# A nanobody against a Bradyrhizobium head-tail adaptor protein

The target was a head-tail adaptor protein from Bradyrhizobium, or possibly one domain of it. The site was a loop and the strands beside it, and the binder was a 118-residue nanobody.

Target sequence: MTVLLRNTFKAWIDRAPGAPPKLVMVGDVRVPTDGWQARLTRRSPQGINPKILILDVKTQQPGGEAQEAITTILLRYEESPPQDEYGQVMIANGKAEIVVRVCGSN

Starting binder: ELQLVESGGGLVQAGGSLTVSCAASGFTFSNDIDGWSRQAPGKERELVAYIRSGGSTGYEDTVKGRFTISRDNAKNTLYLQMNSLKPEDTAMYYCARSILTPTYREYWGQGTQVTVSG

In silico complex, binder last:
Amino acid sequence: MTVLLRNTFKAWIDRAPGAPPKLVMVGDVRVPTDGWQARLTRRSPQGINPKILILDVKTQQPGGEAQEAITTILLRYEESPPQDEYGQVMIANGKAEIVVRVCGSN
Amino acid sequence: ELQLVESGGGLVQAGGSLTVSCAASGFTFSNDIDGWSRQAPGKERELVAYIRSGGSTGYEDTVKGRFTISRDNAKNTLYLQMNSLKPEDTAMYYCARSILTPTYREYWGQGTQVTVSG
């Protein structure tokens, strides 16, 4: 059973001088064993509101032997340049949805 | 429960015009955005046009100047006026509404087919 750690999810616009702006989303997912993989993927197609970016959490159970140890995986998504001026990001794993505000959006 | 029903699709010649409508029944207490998306066979659904609660609108680049979204709040109906239609506008057209609070939700209709020949 996988659990999104709600308070760890943050989104912002990274504005390094001389580079295009970059939307960054980070957060943690808890998985029941080692050997799990997890990533954020951009949902295709997106929704009707262009100011909300929707990301799906994709997980893969270990295919072989795995230690029964609760493990935390860091999720990171980057989009440069952002495809729209997002105000919010929604993260979904099929059971839960988390919405975070994009800090520093202008 | 909110239900969205599209109508007005059909077959039209290239260069022609067509209006599709979306009647809402049931009730939403508030919505952030209404819009139209379309899906051609073998392609992903794409946003066509949206209108915010305050009246501002946005359009996908290939339909700008040809399509106009409007809303009649008294009839609880969303419209898409499509002019200068091209064969590439052929698609199933879906209306949608979003609600931001307390959580983000989208409600979608079943679609109405628009086919542009020529």

All structures and binding effects here were computed, not measured.

At the start, binder L47, A96, E106 and W108 gathered around target I48, while binder D32, I33 and Y104 met target N49. Binder E44 and R45, in the framework, held target S44 through Q46. Each mutant was made from the incumbent, the best design up to that point. Residues below are the binder's unless marked as the target's.

## The CDRs along the target loop

The first mutant was D32→L + Y104→M. In CDR1, D32 had hydrogen-bonded to target N49, and in CDR3, Y104 had rested against target N49, I52 and M90. In the prediction, the mutant looked like a worse binder than the incumbent. It had no reliable pose, and the loss of either the polar group or the aromatic ring could have been responsible.

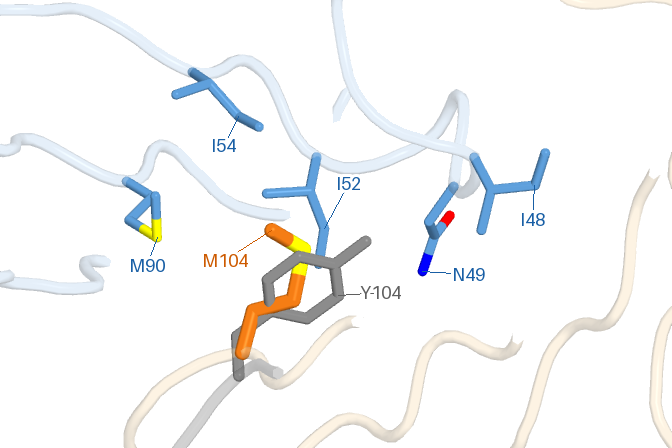
Y104→M near target N49, I52 and M90, with the old side chain gray, the new one orange and target residues blue. Each close-up shows one of several predicted models, with close polar atoms joined by dashes; only those that persist from model to model count as bonds in the text.

Y50→F + E106→D altered a CDR2 tyrosine lying against target P50 and a CDR3 glutamate that touched target G47 and I48, hydrogen-bonding to the latter's backbone. Once both edits were in the sequence, predicted affinity was lower. The binder's placement was uncertain. Aspartate may have been too short to reach the backbone, though the missing tyrosine hydroxyl could also have mattered.

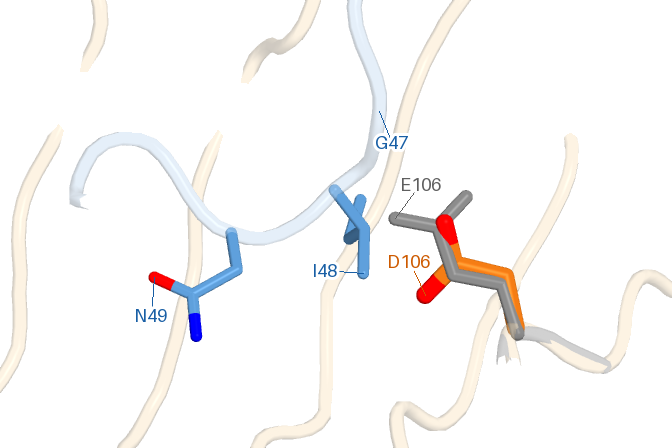
E106→D, laid onto the earlier design's pose, beside target G47, I48 and N49.

I33→T replaced a CDR1 isoleucine that leaned on target N49. With the incumbent as the baseline, the edit greatly raised predicted affinity. T33 touched target I48 and N49 and hydrogen-bonded to the latter, while E106 lost its packing against target I48. A smaller side chain probably fitted better against the loop, with a hydroxyl that suited the neighbouring amide. This mutant became the incumbent.

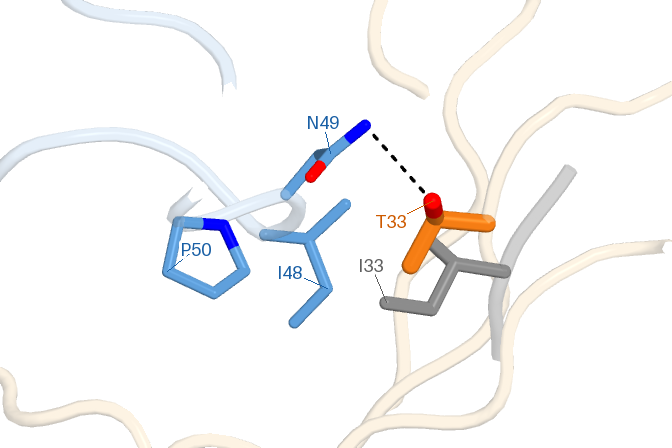
I33→T beside target I48, N49 and P50.

S98→G removed a CDR3 side chain that only grazed target I48 and N49. The computed consequence was that binding held about level, and the incumbent stayed. G98 still brushed target I48, and packing against that residue passed from T33 to E106. The serine hydroxyl seemed to contribute little.

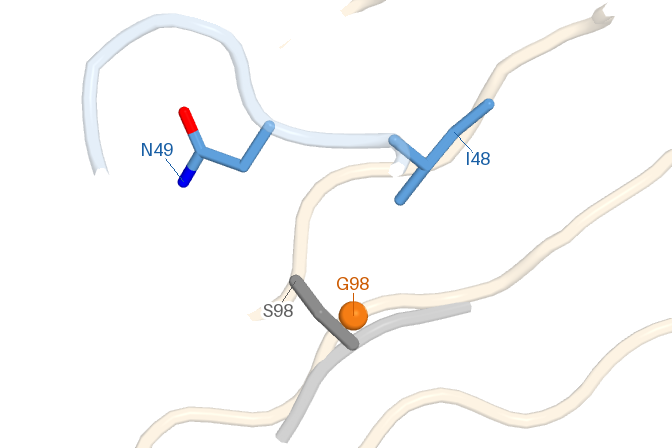
S98→G beside target I48 and N49.

T33→I + D34→T was tried next, changing the threonine bonded to target N49 and a CDR1 aspartate in faint contact with target I48. Binding dropped sharply, per the model, and no dependable pose emerged. Restoring isoleucine plausibly explained much of the loss, although this pair did not separate the edits.

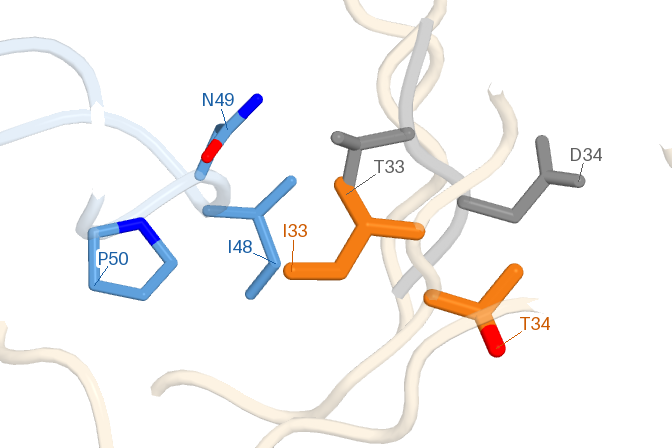
T33→I + D34→T near target I48, N49 and P50.

## Around target I48, N49 and P50

Y50→M exchanged the ring lying on target P50 for a flexible chain. When it went into the binder, predicted affinity fell steeply. M50 still met target P50, but T33 no longer packed against target I48. Methionine may have given the proline a less firmly shaped surface to rest on.

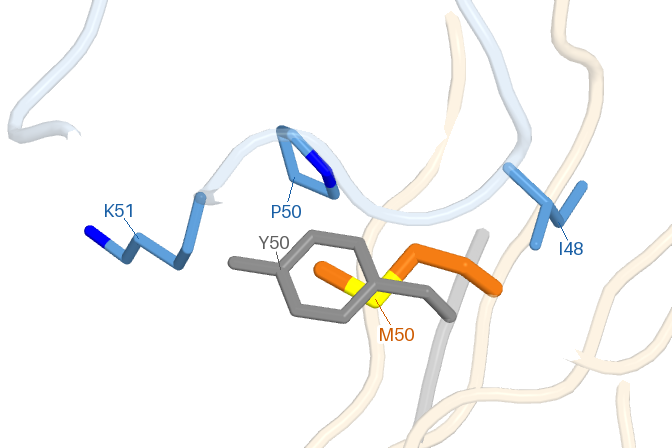
Y50→M near target I48, P50 and K51.

A96→L enlarged a CDR3 residue whose methyl group sat against target I48. In the model, this mutant looked like a far worse binder than the incumbent. It could not be placed with confidence. Leucine probably took up space that the target's isoleucine needed.

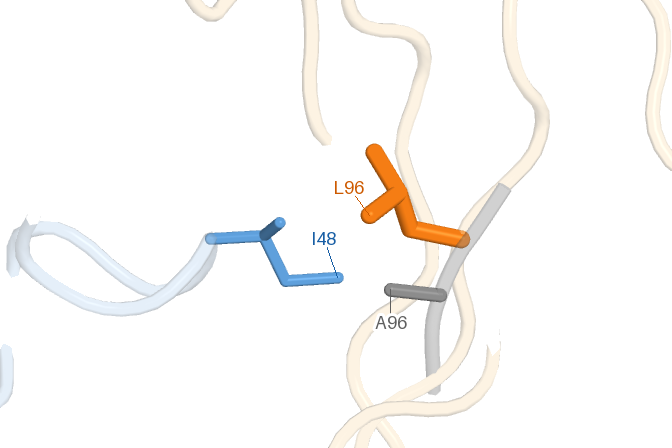
A96→L beside target I48.

Y50→I put a branched aliphatic side chain in place of the ring on target P50. With this edit in the sequence, expected affinity was essentially unchanged, and the incumbent kept tyrosine. I50 held the proline contact, D32 gained a salt bridge to target K51, and E106 regained packing on target I48. In exchange, T33 lost its packing on target I48 and L47 its packing on target P50. An aromatic ring thus seemed optional, perhaps because isoleucine, being stiffer than methionine, also offered a well-defined surface.

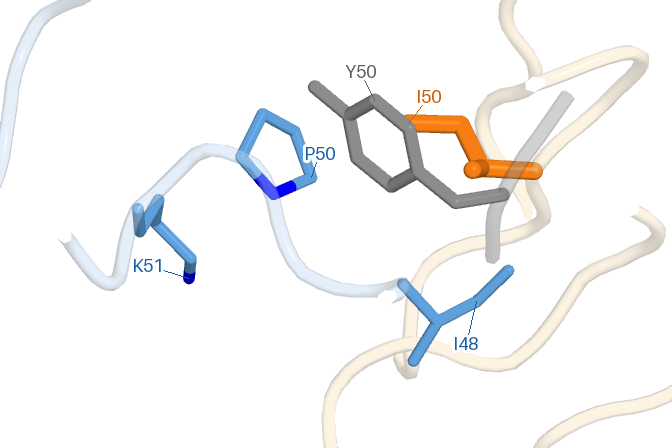
Y50→I near target I48, P50 and K51.

T33→M lengthened the residue that touched target I48 and hydrogen-bonded to target N49. Relative to the incumbent, it lowered modelled affinity by a wide margin. No trustworthy pose remained. Like isoleucine, methionine was probably too large for this position.

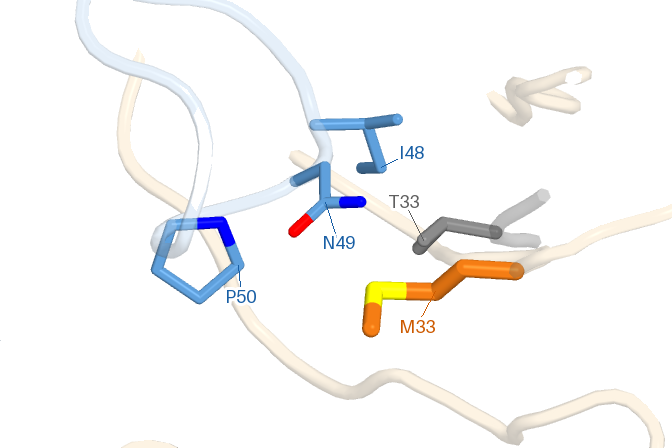
T33→M beside target I48, N49 and P50.

S98→T added a methyl group to the serine that skimmed target I48 and N49. The predicted result was that binding worsened. T98 lightly touched those residues and target I52, and L100 gained packing on target I52, but R45 lost its hydrogen bond to the backbone of target Q46. The added bulk may have shifted how the loop sat on the binder.

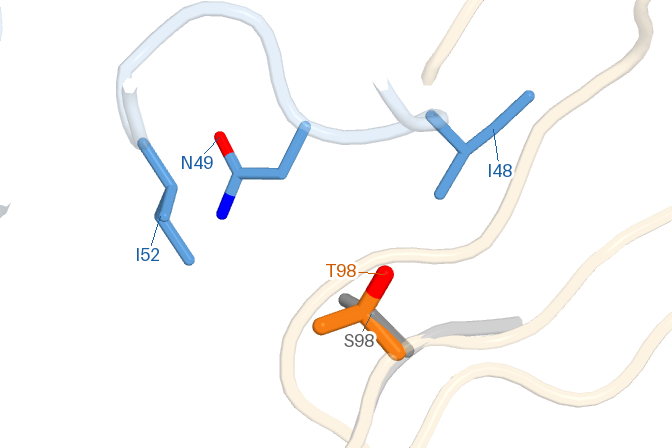
S98→T near target I48, N49 and I52.

## Charged residues at the rim

D32→N + R52→D changed two neighbours of target N49: the aspartate that hydrogen-bonded to it and a CDR2 arginine that lay against it. When the pair was tried, binding rose, per the model. Neither new residue kept a steady target contact; L100 gained packing on target Q88, and T33 lost its packing on target I48. These contacts did not readily explain the gain, and neither edit could be credited alone. Both joined T33 in the new incumbent.

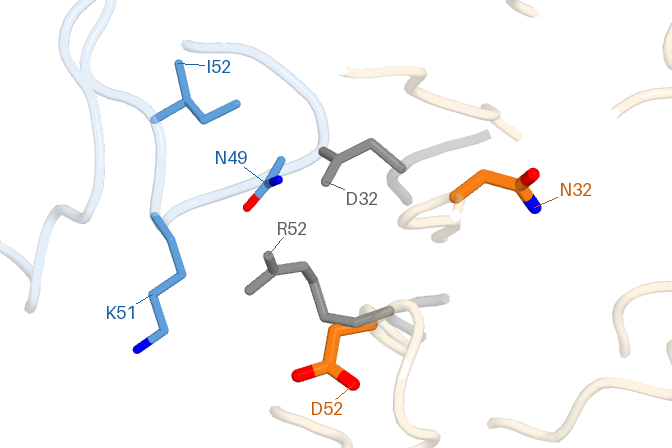
D32→N + R52→D near target N49, K51 and I52.

R105→E reversed the charge of a CDR3 residue that formed a salt bridge with target E97. When it was put into the binder, computed affinity roughly held, and the incumbent was retained. E105 had no lasting contact with the target. The bridge was apparently worth little, as is common for charge pairs exposed to water.

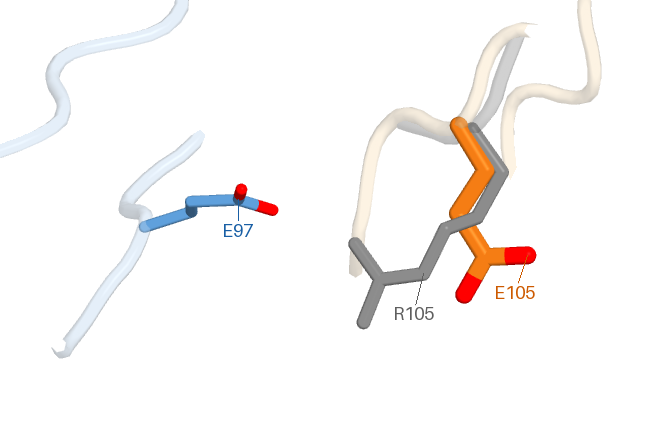
R105→E near target E97.

## CDR1 and the strand-facing side of CDR3

T33→Y + D34→Q enlarged both the threonine bonded to target N49 and the aspartate that grazed target I48. The mutant looked like a much worse binder than the incumbent in the prediction. Y33 lay against target N49 and P50 without the hydrogen bond, and Q34 made no persistent contact. Excess bulk at position 33 would fit the earlier mutants, though glutamine may have shared the cost.

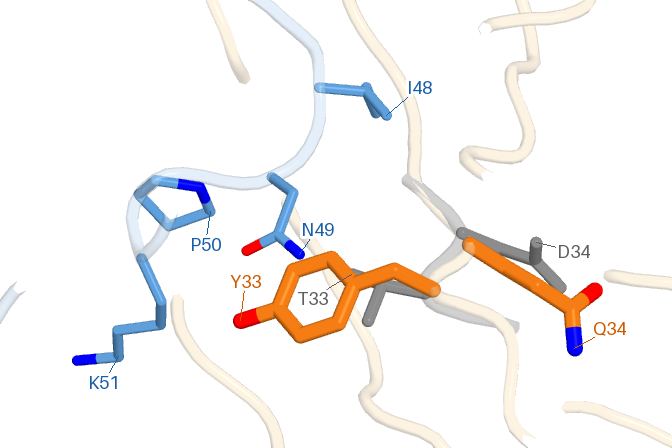
T33→Y + D34→Q near target I48, N49, P50 and K51.

G35→F + S98→T changed a CDR1 glycine that scarcely reached target I48 and the serine at the edge of target I48 and N49. Once both were in the sequence, predicted affinity was far lower. The model settled on no clear pose. T98 had already been unfavourable alone, and a phenyl ring in place of glycine probably added crowding.

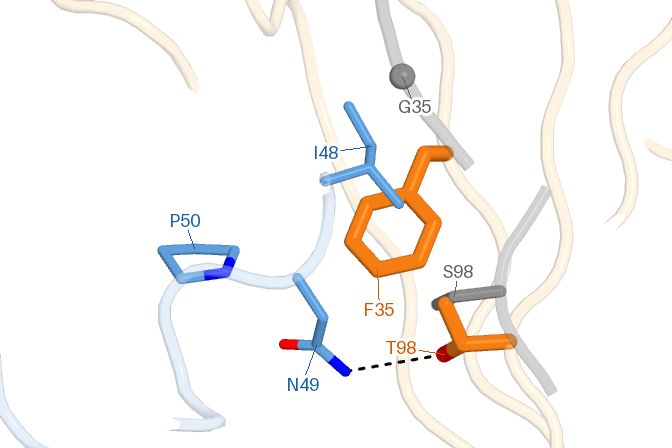
G35→F + S98→T near target I48, N49 and P50.

L100→R + Y104→W altered the part of CDR3 over the strands, where L100 had covered target I52 and Q88, and Y104 had touched target N49, I52 and M90. Against the incumbent baseline, the pair lowered predicted affinity. R100 only brushed target Q88, while W104 contacted target I52, I54 and M90. Losing leucine's nonpolar packing was a plausible cause, but tryptophan's effect was not isolated.

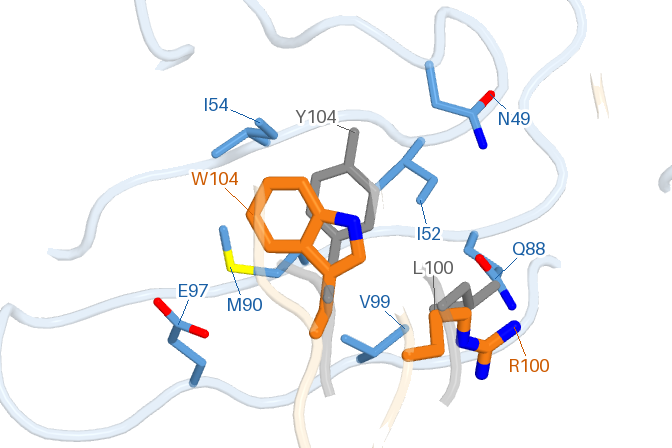
L100→R + Y104→W among target N49, I52, I54, Q88 and M90.

Y50→G + L100→V removed the ring on target P50 and shortened the leucine on target I52 and Q88. The consequence for modelled binding was a severe decline. The pose was too uncertain to give contacts. Both edits took away nonpolar surface, so either patch may have been left poorly covered.

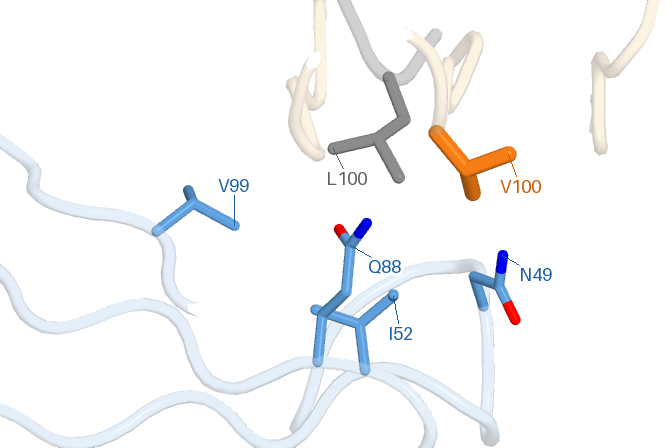
L100→V near target N49, I52, Q88 and V99.

D34→F + S98→M was tried at two small polar residues, both in light contact with target I48 and the serine also with target N49. Binding dropped heavily, according to the model, which found no convincing placement. The faint original contacts probably did not mean there was room for large side chains.

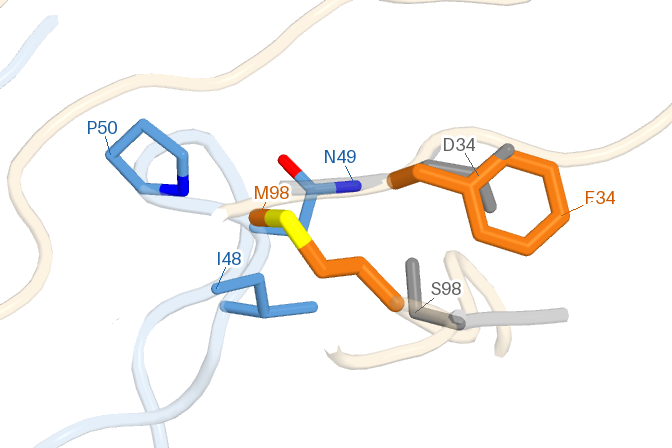
D34→F + S98→M, laid onto the earlier design's pose, near target I48, N49 and P50.

D34→T changed only the aspartate at the fringe of target I48. When this edit went into the binder, predicted affinity fell. T34 touched target I48 just as lightly, and Y104 gained packing on target I54, so the contacts did not account for the loss. Aspartate may have helped to support the binder's own shape.

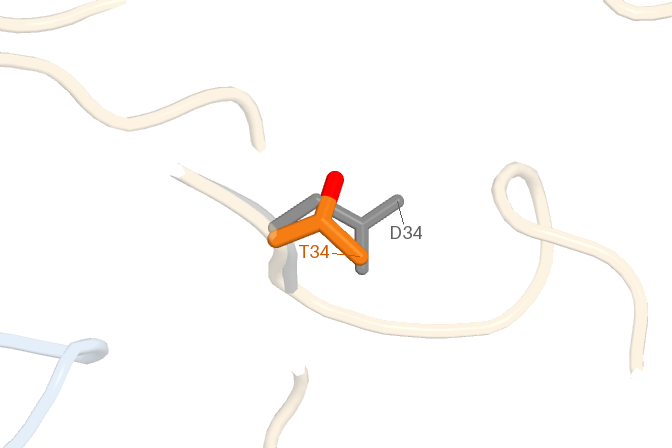
D34→T, with no target residue close enough to be drawn.

T33→V + Y104→F removed hydroxyls from the threonine bonded to target N49 and from the tyrosine on target N49, I52 and M90. As modelled, the mutant looked like neither a better nor a worse binder than the incumbent, which stayed in place. V33 met target N49 without a hydrogen bond, and F104 lay on target I52, I54 and M90. Since valine is close to threonine in shape, size seemed to matter more than the bond at position 33, unless phenylalanine offset a loss.

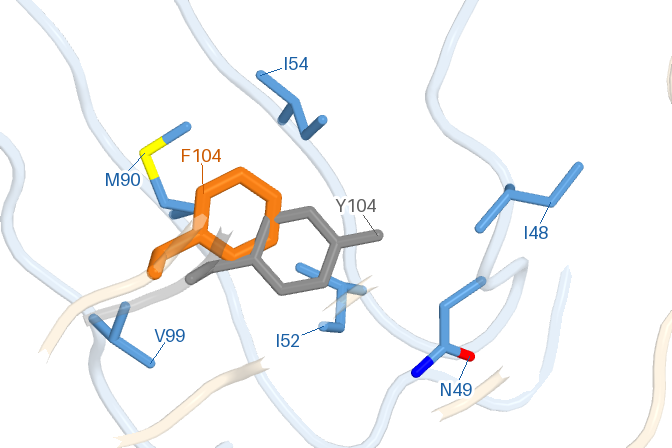
Y104→F near target N49, I52, I54 and M90.

## The whole interface

The best design overall carried I33→T + D32→N + R52→D. It was predicted to bind far better than the start, with moderate confidence in the modelled interface.

Final binder: ELQLVESGGGLVQAGGSLTVSCAASGFTFSNNTDGWSRQAPGKERELVAYIDSGGSTGYEDTVKGRFTISRDNAKNTLYLQMNSLKPEDTAMYYCARSILTPTYREYWGQGTQVTVSG

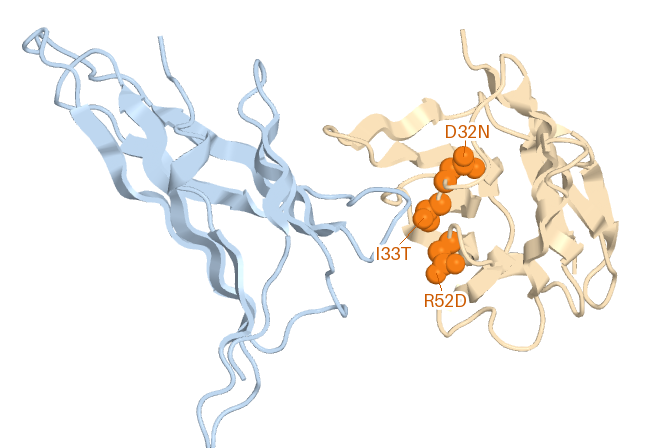
The final complex, with the target pale blue, the binder pale orange and the side chains that differ from the start as orange spheres.

The predictions favoured a binder that cradled the target loop without crowding it. L47, a small A96 and W108 surrounded target I48, while R45 and E106 hydrogen-bonded to the loop's backbone and E44 to target S44; the framework residues among these were never varied. The clearest preference was for a small, branched residue at position 33, facing target N49: threonine, or valine when tested together with F104. Target P50 was suited by tyrosine or isoleucine at position 50. Over the target strands, the favoured designs kept leucine at 100 and tyrosine or phenylalanine at 104. At the rim, N32 and D52 were favoured as a pair, and the salt bridge from R105 appeared dispensable.

The predictions argued against larger residues at 33, 96 and 98, methionine at 50 and threonine at 34. Bulk at 34 or 35, glycine at 50, arginine or valine at 100, methionine at 104 and a shorter acid at 106 also looked risky, though that evidence came only from paired edits.